Q: What surface does this antibody Fv cover on its target, a DUF3227 domain-containing protein from a Candidatus Bathyarchaeota archaeon?

The target sequence is: MDEFERLLLKTIDETLRYTFGDVTTQAIYDYLEKKSCPISEIPRKLNTFSIELRMILGTGRRQILGSAAILEKTILKKLCLKLGIEFNEKGPVVFSDYIKKLREVYNHGKVRKF

The starting design is: VH: EVQLQESGPSLVKPSQTLSLTCSVTGDSITRGFWSWIRKFPGNKLEYMGYINFEGSARYHPSLKSRISITRDTSKNQYYLQLNSVTTEDTATYYCARRRLDYWGQGTSVTVSS VL: DIVLTQSPATLSVTPGDSVSLSCRASQSGILDIHWYQQKSHESPRLLIKYNSELVSGIPSRFSGSGSGTDFTLSINSVETEDFGMYFCQQDDYPLTTFGGGTKLEIK

Here is the predicted structure of the unmutated complex.
Amino acid sequence: MDEFERLLLKTIDETLRYTFGDVTTQAIYDYLEKKSCPISEIPRKLNTFSIELRMILGTGRRQILGSAAILEKTILKKLCLKLGIEFNEKGPVVFSDYIKKLREVYNHGKVRKF
Amino acid sequence: EVQLQESGPSLVKPSQTLSLTCSVTGDSITRGFWSWIRKFPGNKLEYMGYINFEGSARYHPSLKSRISITRDTSKNQYYLQLNSVTTEDTATYYCARRRLDYWGQGTSVTVSS
Amino acid sequence: DIVLTQSPATLSVTPGDSVSLSCRASQSGILDIHWYQQKSHESPRLLIKYNSELVSGIPSRFSGSGSGTDFTLSINSVETEDFGMYFCQQDDYPLTTFGGGTKLEIK
Repeated sequence: MDEFERLLLKTIDETLRYTFGDVTTQAIYDYLEKKSCPISEIPRKLNTFSIELRMILGTGRRQILGSAAILEKTILKKLCLKLGIEFNEKGPVVFSDYIKKLREVYNHGKVRKF
Repeated sequence: EVQLQESGPSLVKPSQTLSLTCSVTGDSITRGFWSWIRKFPGNKLEYMGYINFEGSARYHPSLKSRISITRDTSKNQYYLQLNSVTTEDTATYYCARRRLDYWGQGTSVTVSS
Repeated sequence: DIVLTQSPATLSVTPGDSVSLSCRASQSGILDIHWYQQKSHESPRLLIKYNSELVSGIPSRFSGSGSGTDFTLSINSVETEDFGMYFCQQDDYPLTTFGGGTKLEIK
């Protein structure tokens, strides 16, 4: 797991714990593990993470897709803040696509001529 | 090998501004994140903040009103300014790469009238 | 914010002893605990990263372990050059947090 993936995972974890508390967050992780998306693999299985998060939040409620999108946007905003990058409202709509763009920015800033 | 070196005054009067320079060799400050840390008498460490690869900075909330971290990429240097110092700002100041795997030697700063 | 509490504050040992230094976090989460040594008149030196990963060039007598809120730095057979301060550190948003330190001193 590289440095960017660790930062992403910590940002996801912080957001989940702030939003749901420790007990519910652990239950979410237990569920994800049953879906072949253990904590250590979340950064490499972001589409699975996003889909399963919608399944958890959509059960029993009709506007849960909006709730999952709000949570993902919160994760993106916090990650941007940690990186010192402005969040772009016009950026990729799909969570994994936005994360891919942030990884490219992170890696580009590490590889400059001098 | 990455090397960092702090420079600046060893004595600053209360209410003045502390200004320090970190000179970096063996890596570019346009990559990654670059930090300031200080060690108080009594061996307590405080992470003061960092400047990122684009020149944006983040600060410890307790220092936010009076700290500034900036850089000059042409000199491969980054800087600490700490305004309105008091005797409680007496410490050894370190610059370090974000992963804190490379540290400068530290510079002792005393705030005294 | 996460507070890191190190214990004991001072640990007096004879060279050859094996020791454990504790770092306790005030809250759980995905924690990446790093360990540093600082000898008198030197800058801190990174020993262990990510809870248990030994840094290249650091003697194998150093090891890190722990999970949840409880983390440990272990030194098997302390050598005379090992005396000094030891700090744990957690990289966290918005800022990195340091523990208060443990002084390892000769008995």

A: The light chain lies mainly along a charged helix bearing target Arg6, Lys10 and Asp13. The heavy chain covers a helix end and loop from Lys82 to Ile85, plus the C-terminal region. Numbering is sequential along each chain. All structures here are modelled, and every binding effect is a prediction, not a measurement.

Q: How is light-chain I30P with D32Y predicted to fare against the starting design, our first incumbent?

A: Far worse, with no reliable pose. Light-chain Ile30 rests against target Leu9, Lys10 and Asp13 and hydrogen-bonds to Asp13 through its backbone, while light-chain Asp32 forms salt bridges with Arg6 and Lys10. Proline lacks a backbone NH and tyrosine lacks the charge, so either could be responsible.

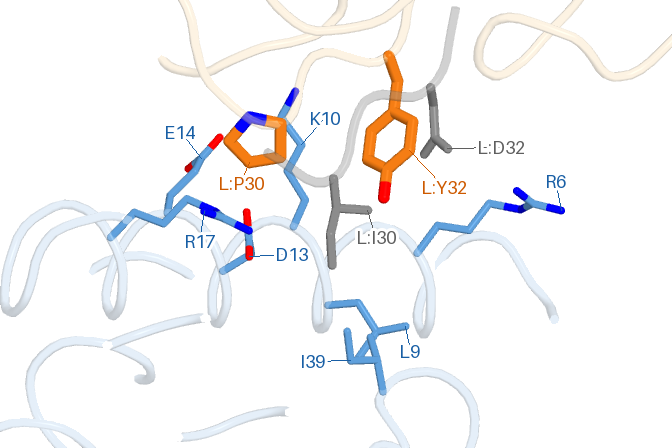
Light-chain I30P and D32Y near target Arg6, Lys10 and Asp13, with old side chains gray, new ones orange and target residues blue. Throughout, dashed lines are the polar contacts of just the one model drawn; some don't hold up in repeat predictions, and the text doesn't count them.

Q: Say what heavy-chain Y50R with light-chain Y50G does to the modelled interaction.

A: It loosens it greatly, leaving the binder's placement uncertain. Heavy-chain Tyr50 hydrogen-bonds to the backbone of target Lys82, and light-chain Tyr50 leans on target Arg6. Arginine may bring unwelcome positive charge near Lys82, and glycine removes a packing surface, but their effects cannot be separated.

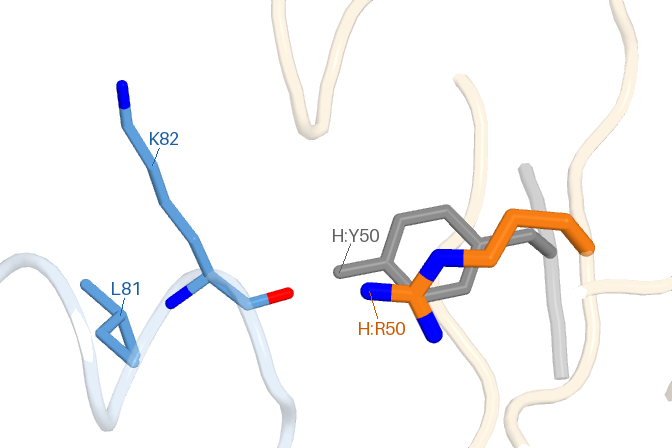
Heavy-chain Y50R beside target Leu81 and Lys82.

Q: Heavy-chain G32A with light-chain S28V: predicted gain, loss, or wash?

A: Wash, so the incumbent stays. Heavy-chain position 32 trades a faint contact with target Lys110 for one with Gly109. Light-chain Val28 cannot make serine's hydrogen bond to target Asp22 and only grazes it and Arg17. New packing elsewhere, at target Tyr106 and Gly84, may compensate.

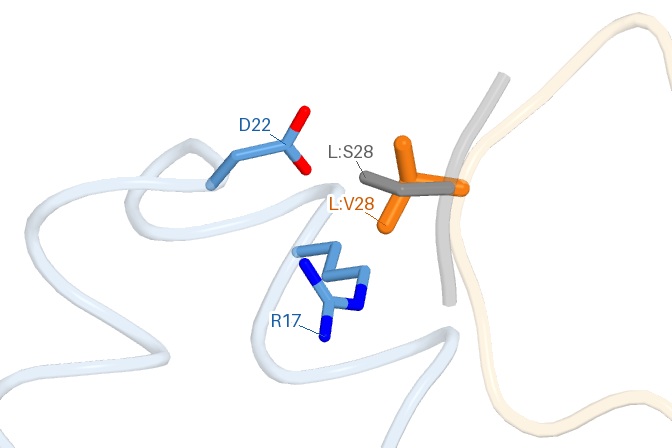
Light-chain S28V with target Arg17 and Asp22.

Q: How does heavy-chain N52H compare in the predictions?

A: It fares far worse, and no trustworthy pose emerges. Heavy-chain Asn52 hydrogen-bonds to the backbone of target Leu83. Histidine can form hydrogen bonds too, but its bulkier ring probably cannot match the amide's geometry so close to the target's main chain.

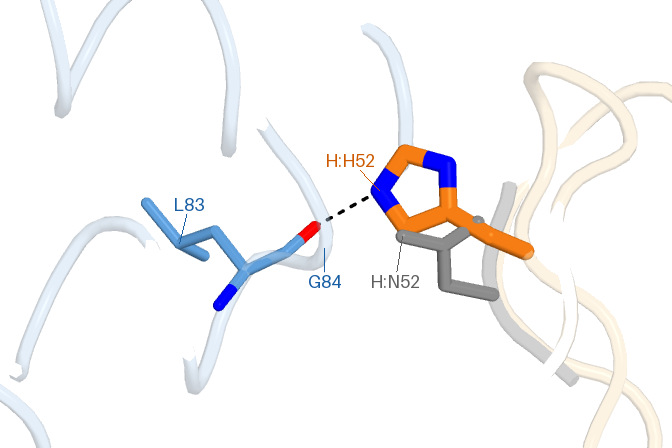
Heavy-chain N52H next to target Leu83 and Gly84.

Q: What is heavy-chain F33L expected to do to the interaction?

A: Loosen it. Heavy-chain Phe33 sits against target Leu83, whereas leucine keeps no lasting contact with the target. Being hydrophobic is apparently not enough, and the ring's reach and flat face seem to matter.

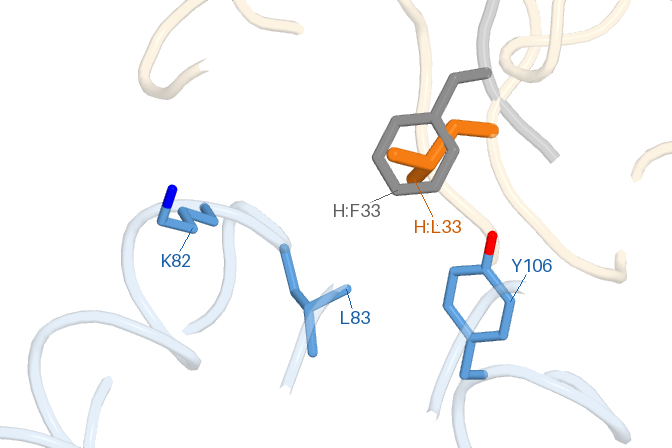
Heavy-chain F33L near target Lys82, Leu83 and Tyr106.

Q: Quick check on light-chain G29D with Y93K: modelled gain, loss, or wash?

A: A large loss, without a dependable pose. Light-chain Gly29 skims target Asp13 and Arg17, and light-chain Tyr93 lies against target Lys82. Each substitution could put like charges together, aspartate by Asp13 and lysine by Lys82, though neither is tested alone.

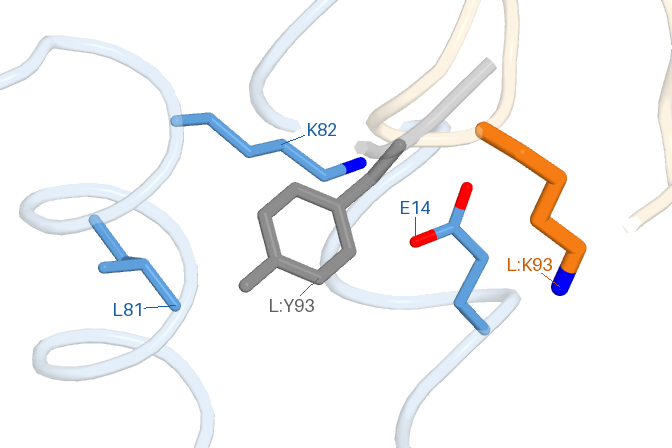
Light-chain Y93K laid onto the earlier design's pose, with target Glu14, Leu81 and Lys82.

Q: Describe briefly how heavy-chain R31Y with light-chain Q90E is predicted to fare.

A: About equally. Where heavy-chain Arg31 just brushes target Lys110, tyrosine lies across Gly109, Lys110 and Lys113 and hydrogen-bonds to the Lys113 backbone. Light-chain Glu90 turns a marginal contact with target Lys10 into a salt bridge. The contacts do not explain the tie, and neither substitution is kept.

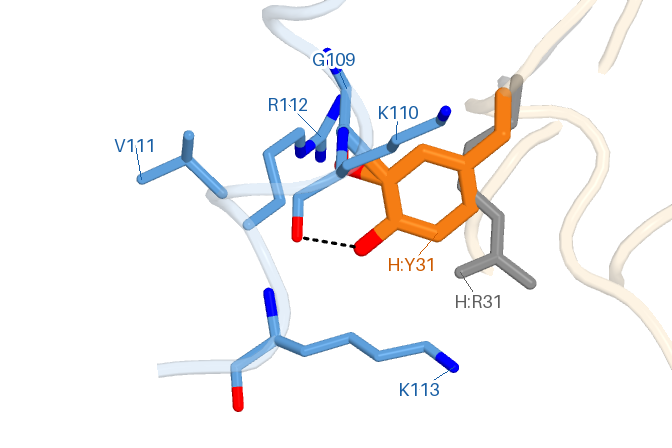
Heavy-chain R31Y beside the target stretch from Gly109 to Lys113.

Q: Say what heavy-chain R99N does to predicted binding.

A: Nothing notable; it holds, and the incumbent stays. Heavy-chain Arg99 forms a salt bridge with target Glu3 but also sits near the like-charged Lys110. Asparagine hardly reaches Glu3, so losing an attraction and a repulsion together may roughly cancel.

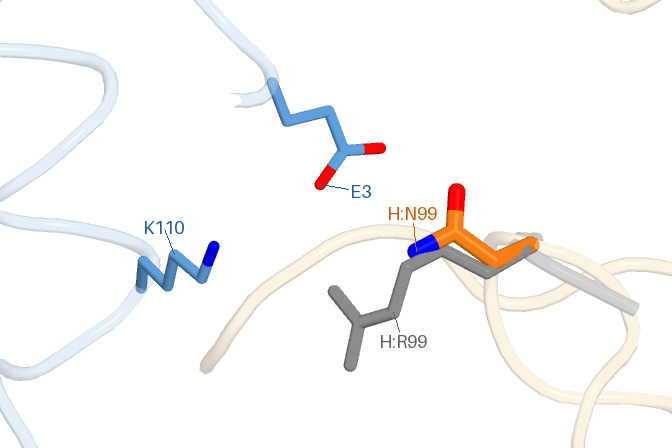
Heavy-chain R99N with target Glu3 and Lys110.

Q: Is heavy-chain R99K with light-chain I30H a computed gain, loss, or wash?

A: A large loss, with no convincing pose. Lysine keeps the charge that heavy-chain Arg99 offers target Glu3, and that position tolerates asparagine. Suspicion therefore falls on light-chain His30, a polar ring replacing the isoleucine nestled against target Leu9, Lys10 and Asp13, although this remains an inference.

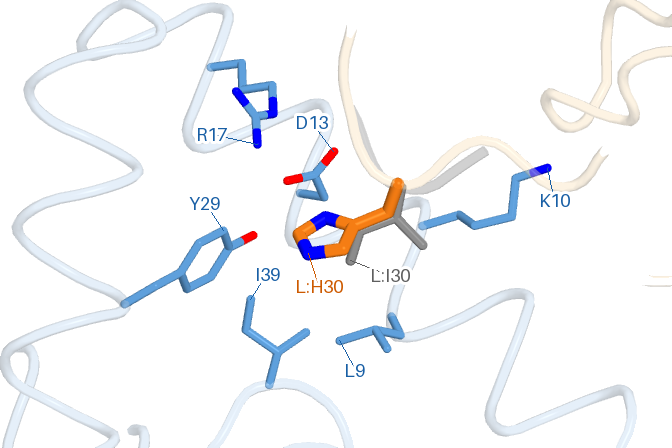
Light-chain I30H laid onto the earlier design's pose, near target Leu9, Lys10 and Asp13.

Q: How does heavy-chain R31S fare in the models?

A: Better, and it becomes the incumbent. Arginine's glancing contact with target Lys110 gives way to serine's with Gly109. Elsewhere, heavy-chain Arg58 meets target Gly84, while light-chain Ile30 adds a backbone hydrogen bond to target Lys10 and light-chain Asp92 settles against it. Removing a positive charge near Lys110 may help, but the tyrosine variant removes it too and only ties, so small size may also count.

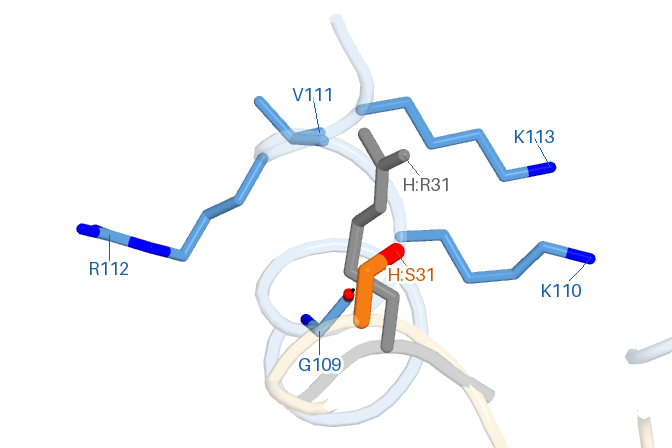
Heavy-chain R31S alongside target Gly109 through Lys113.

Q: What does heavy-chain F33Y do to the predicted interaction?

A: It loosens it. The incumbent's heavy-chain Phe33 presses against target Leu83 and Tyr106; tyrosine instead hydrogen-bonds to the Leu83 backbone. Heavy-chain Ser31 gains a bond to the target Lys110 backbone, but heavy-chain Asn52 and Ser56 lose theirs to Gly84, and light-chain Ile30 loses its bond to Lys10. Taken with the leucine result, this suggests the site prefers a nonpolar ring.

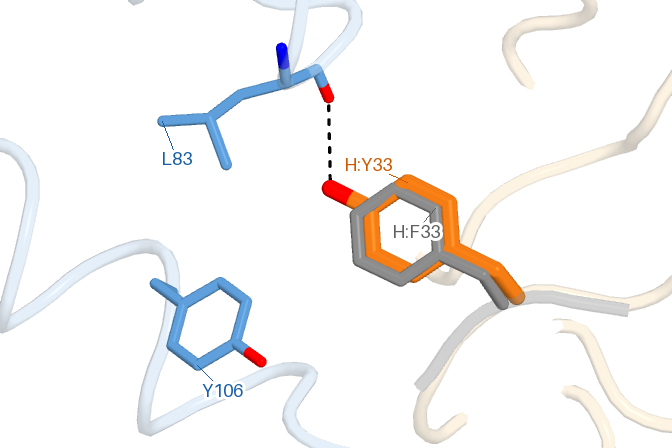
Heavy-chain F33Y with target Leu83 and Tyr106.

Q: Heavy-chain R98Q with light-chain Y93F: expected gain, loss, or wash?

A: Gain, and both carry forward. Heavy-chain Arg98, initially paired with target Glu3, has no stable partner in the incumbent, and glutamine lightly touches Val111 and Arg112. Light-chain Tyr93 lies against target Leu7 and Lys82, while phenylalanine only skims Leu7.

Heavy-chain Asp27 gains a salt bridge to target Arg112, heavy-chain Ser31 meets Lys110, and heavy-chain Phe33 swaps Tyr106 for Val111, though heavy-chain Arg99 loses its packing against Glu3. Less positive charge may let the target's basic tail approach, but neither substitution can claim the credit alone.

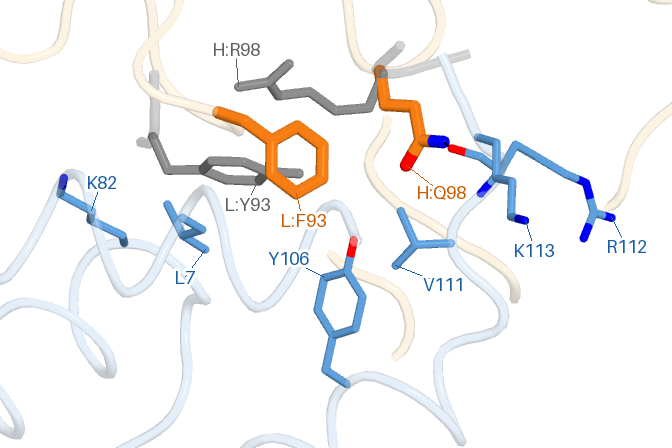
Light-chain Y93F and heavy-chain R98Q, with target Leu7, Lys82, Val111 and Arg112.

Q: How is heavy-chain F53W with light-chain P94Y predicted to compare?

A: It fares better and takes over as incumbent. Heavy-chain Phe53 covers target Val105 and Gly109, and tryptophan extends that to Ile85, Tyr106 and Val111. Light-chain Tyr94 keeps proline's contact with target Lys82 and adds Leu81. The broader hydrophobic coverage plausibly outweighs the salt bridges lost from heavy-chain Arg99 to Glu3 and from light-chain Asp32 to Lys10. Each ring's share is unknown.

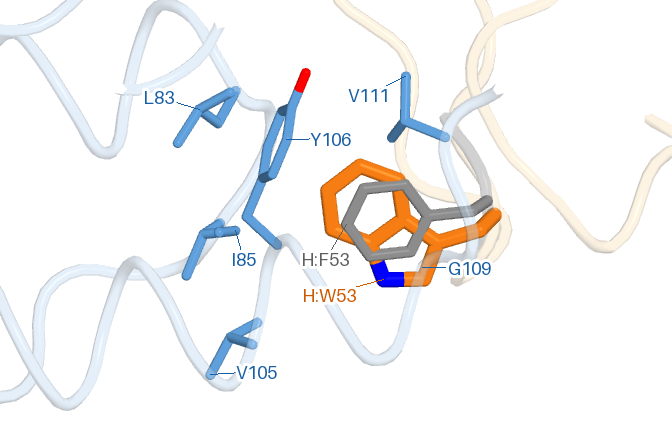
Heavy-chain F53W among target Ile85, Val105, Tyr106, Gly109 and Val111.

Q: Say what light-chain G29S does to the computed interaction.

A: Little; it holds, and glycine stays. Either residue only brushes target Asp13 and Arg17. Light-chain Ser28 exchanges its hydrogen bond to target Asp22 for a backbone bond to Arg17, and light-chain Glu53 pairs with target Arg6, with no clear net benefit.

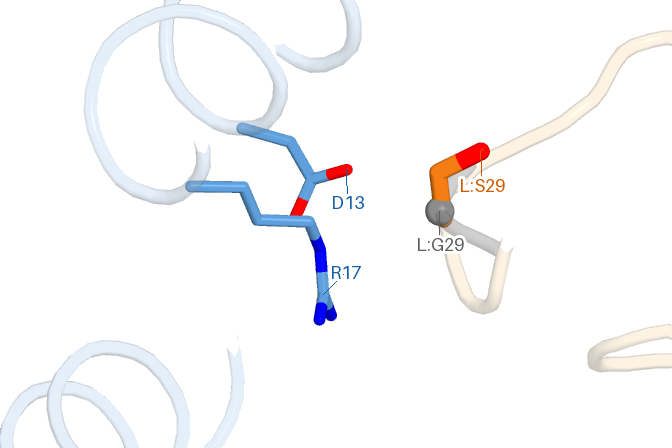
Light-chain G29S near target Asp13 and Arg17.

Q: Quick check on heavy-chain S56T: predicted gain, loss, or wash?

A: Wash, so serine remains. Heavy-chain Ser56 hydrogen-bonds to the backbone of target Gly84, whereas threonine rests against that residue. Its extra methyl group may supply enough packing to offset the bond.

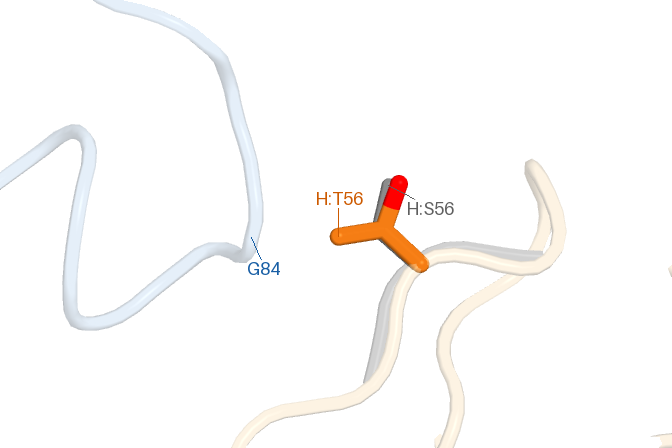
Heavy-chain S56T beside target Gly84.

Q: Which design comes out best overall?

A: The one carrying heavy-chain R31S, F53W and R98Q with light-chain Y93F and P94Y. It is predicted to bind far better than the start, with a confidently modelled interface.

Its sequence is: VH: EVQLQESGPSLVKPSQTLSLTCSVTGDSITSGFWSWIRKFPGNKLEYMGYINWEGSARYHPSLKSRISITRDTSKNQYYLQLNSVTTEDTATYYCARQRLDYWGQGTSVTVSS VL: DIVLTQSPATLSVTPGDSVSLSCRASQSGILDIHWYQQKSHESPRLLIKYNSELVSGIPSRFSGSGSGTDFTLSINSVETEDFGMYFCQQDDFYLTTFGGGTKLEIK

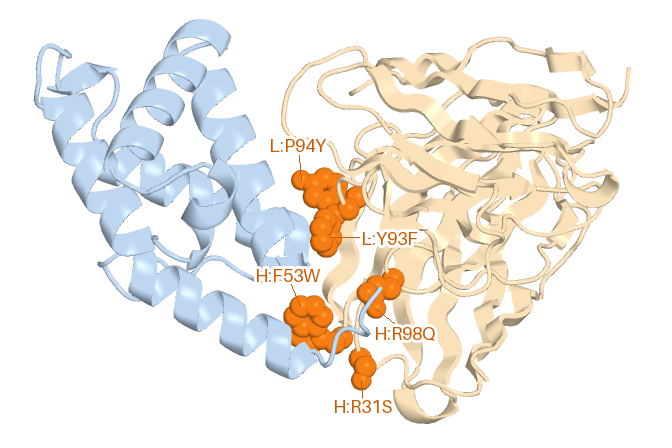
The final complex, with the target pale blue, the binder pale orange and side chains that differ from the start as orange spheres.

Q: What does this target want from a binder?

A: The predictions favor aromatic rings over its hydrophobic patches: heavy-chain Phe33 on target Leu83 and Val111 and, with support from paired substitutions, heavy-chain Trp53 between Ile85 and Val111 and light-chain Phe93 and Tyr94 around Lys82. The target backbone from Leu81 to Gly84 takes hydrogen bonds from heavy-chain Tyr50, Asn52, Ser56 and Arg58, with compact Asn52 looking especially hard to replace.

Along the charged helix, the models favor keeping hydrophobic light-chain Ile30, acidic Asp32 and aromatic Tyr50. Near the basic tail, they favor a small neutral residue at heavy-chain 31 and, less certainly, a neutral polar one at 98. In the final model, target Phe114 also nestles between the two chains.

They argue against leucine or tyrosine at heavy-chain 33 and histidine at heavy-chain 52. On weaker, paired evidence, avoid proline or histidine at light-chain 30 and added positive charge beside target Lys82. An extra hydrogen bond or salt bridge does not by itself promise better predicted binding.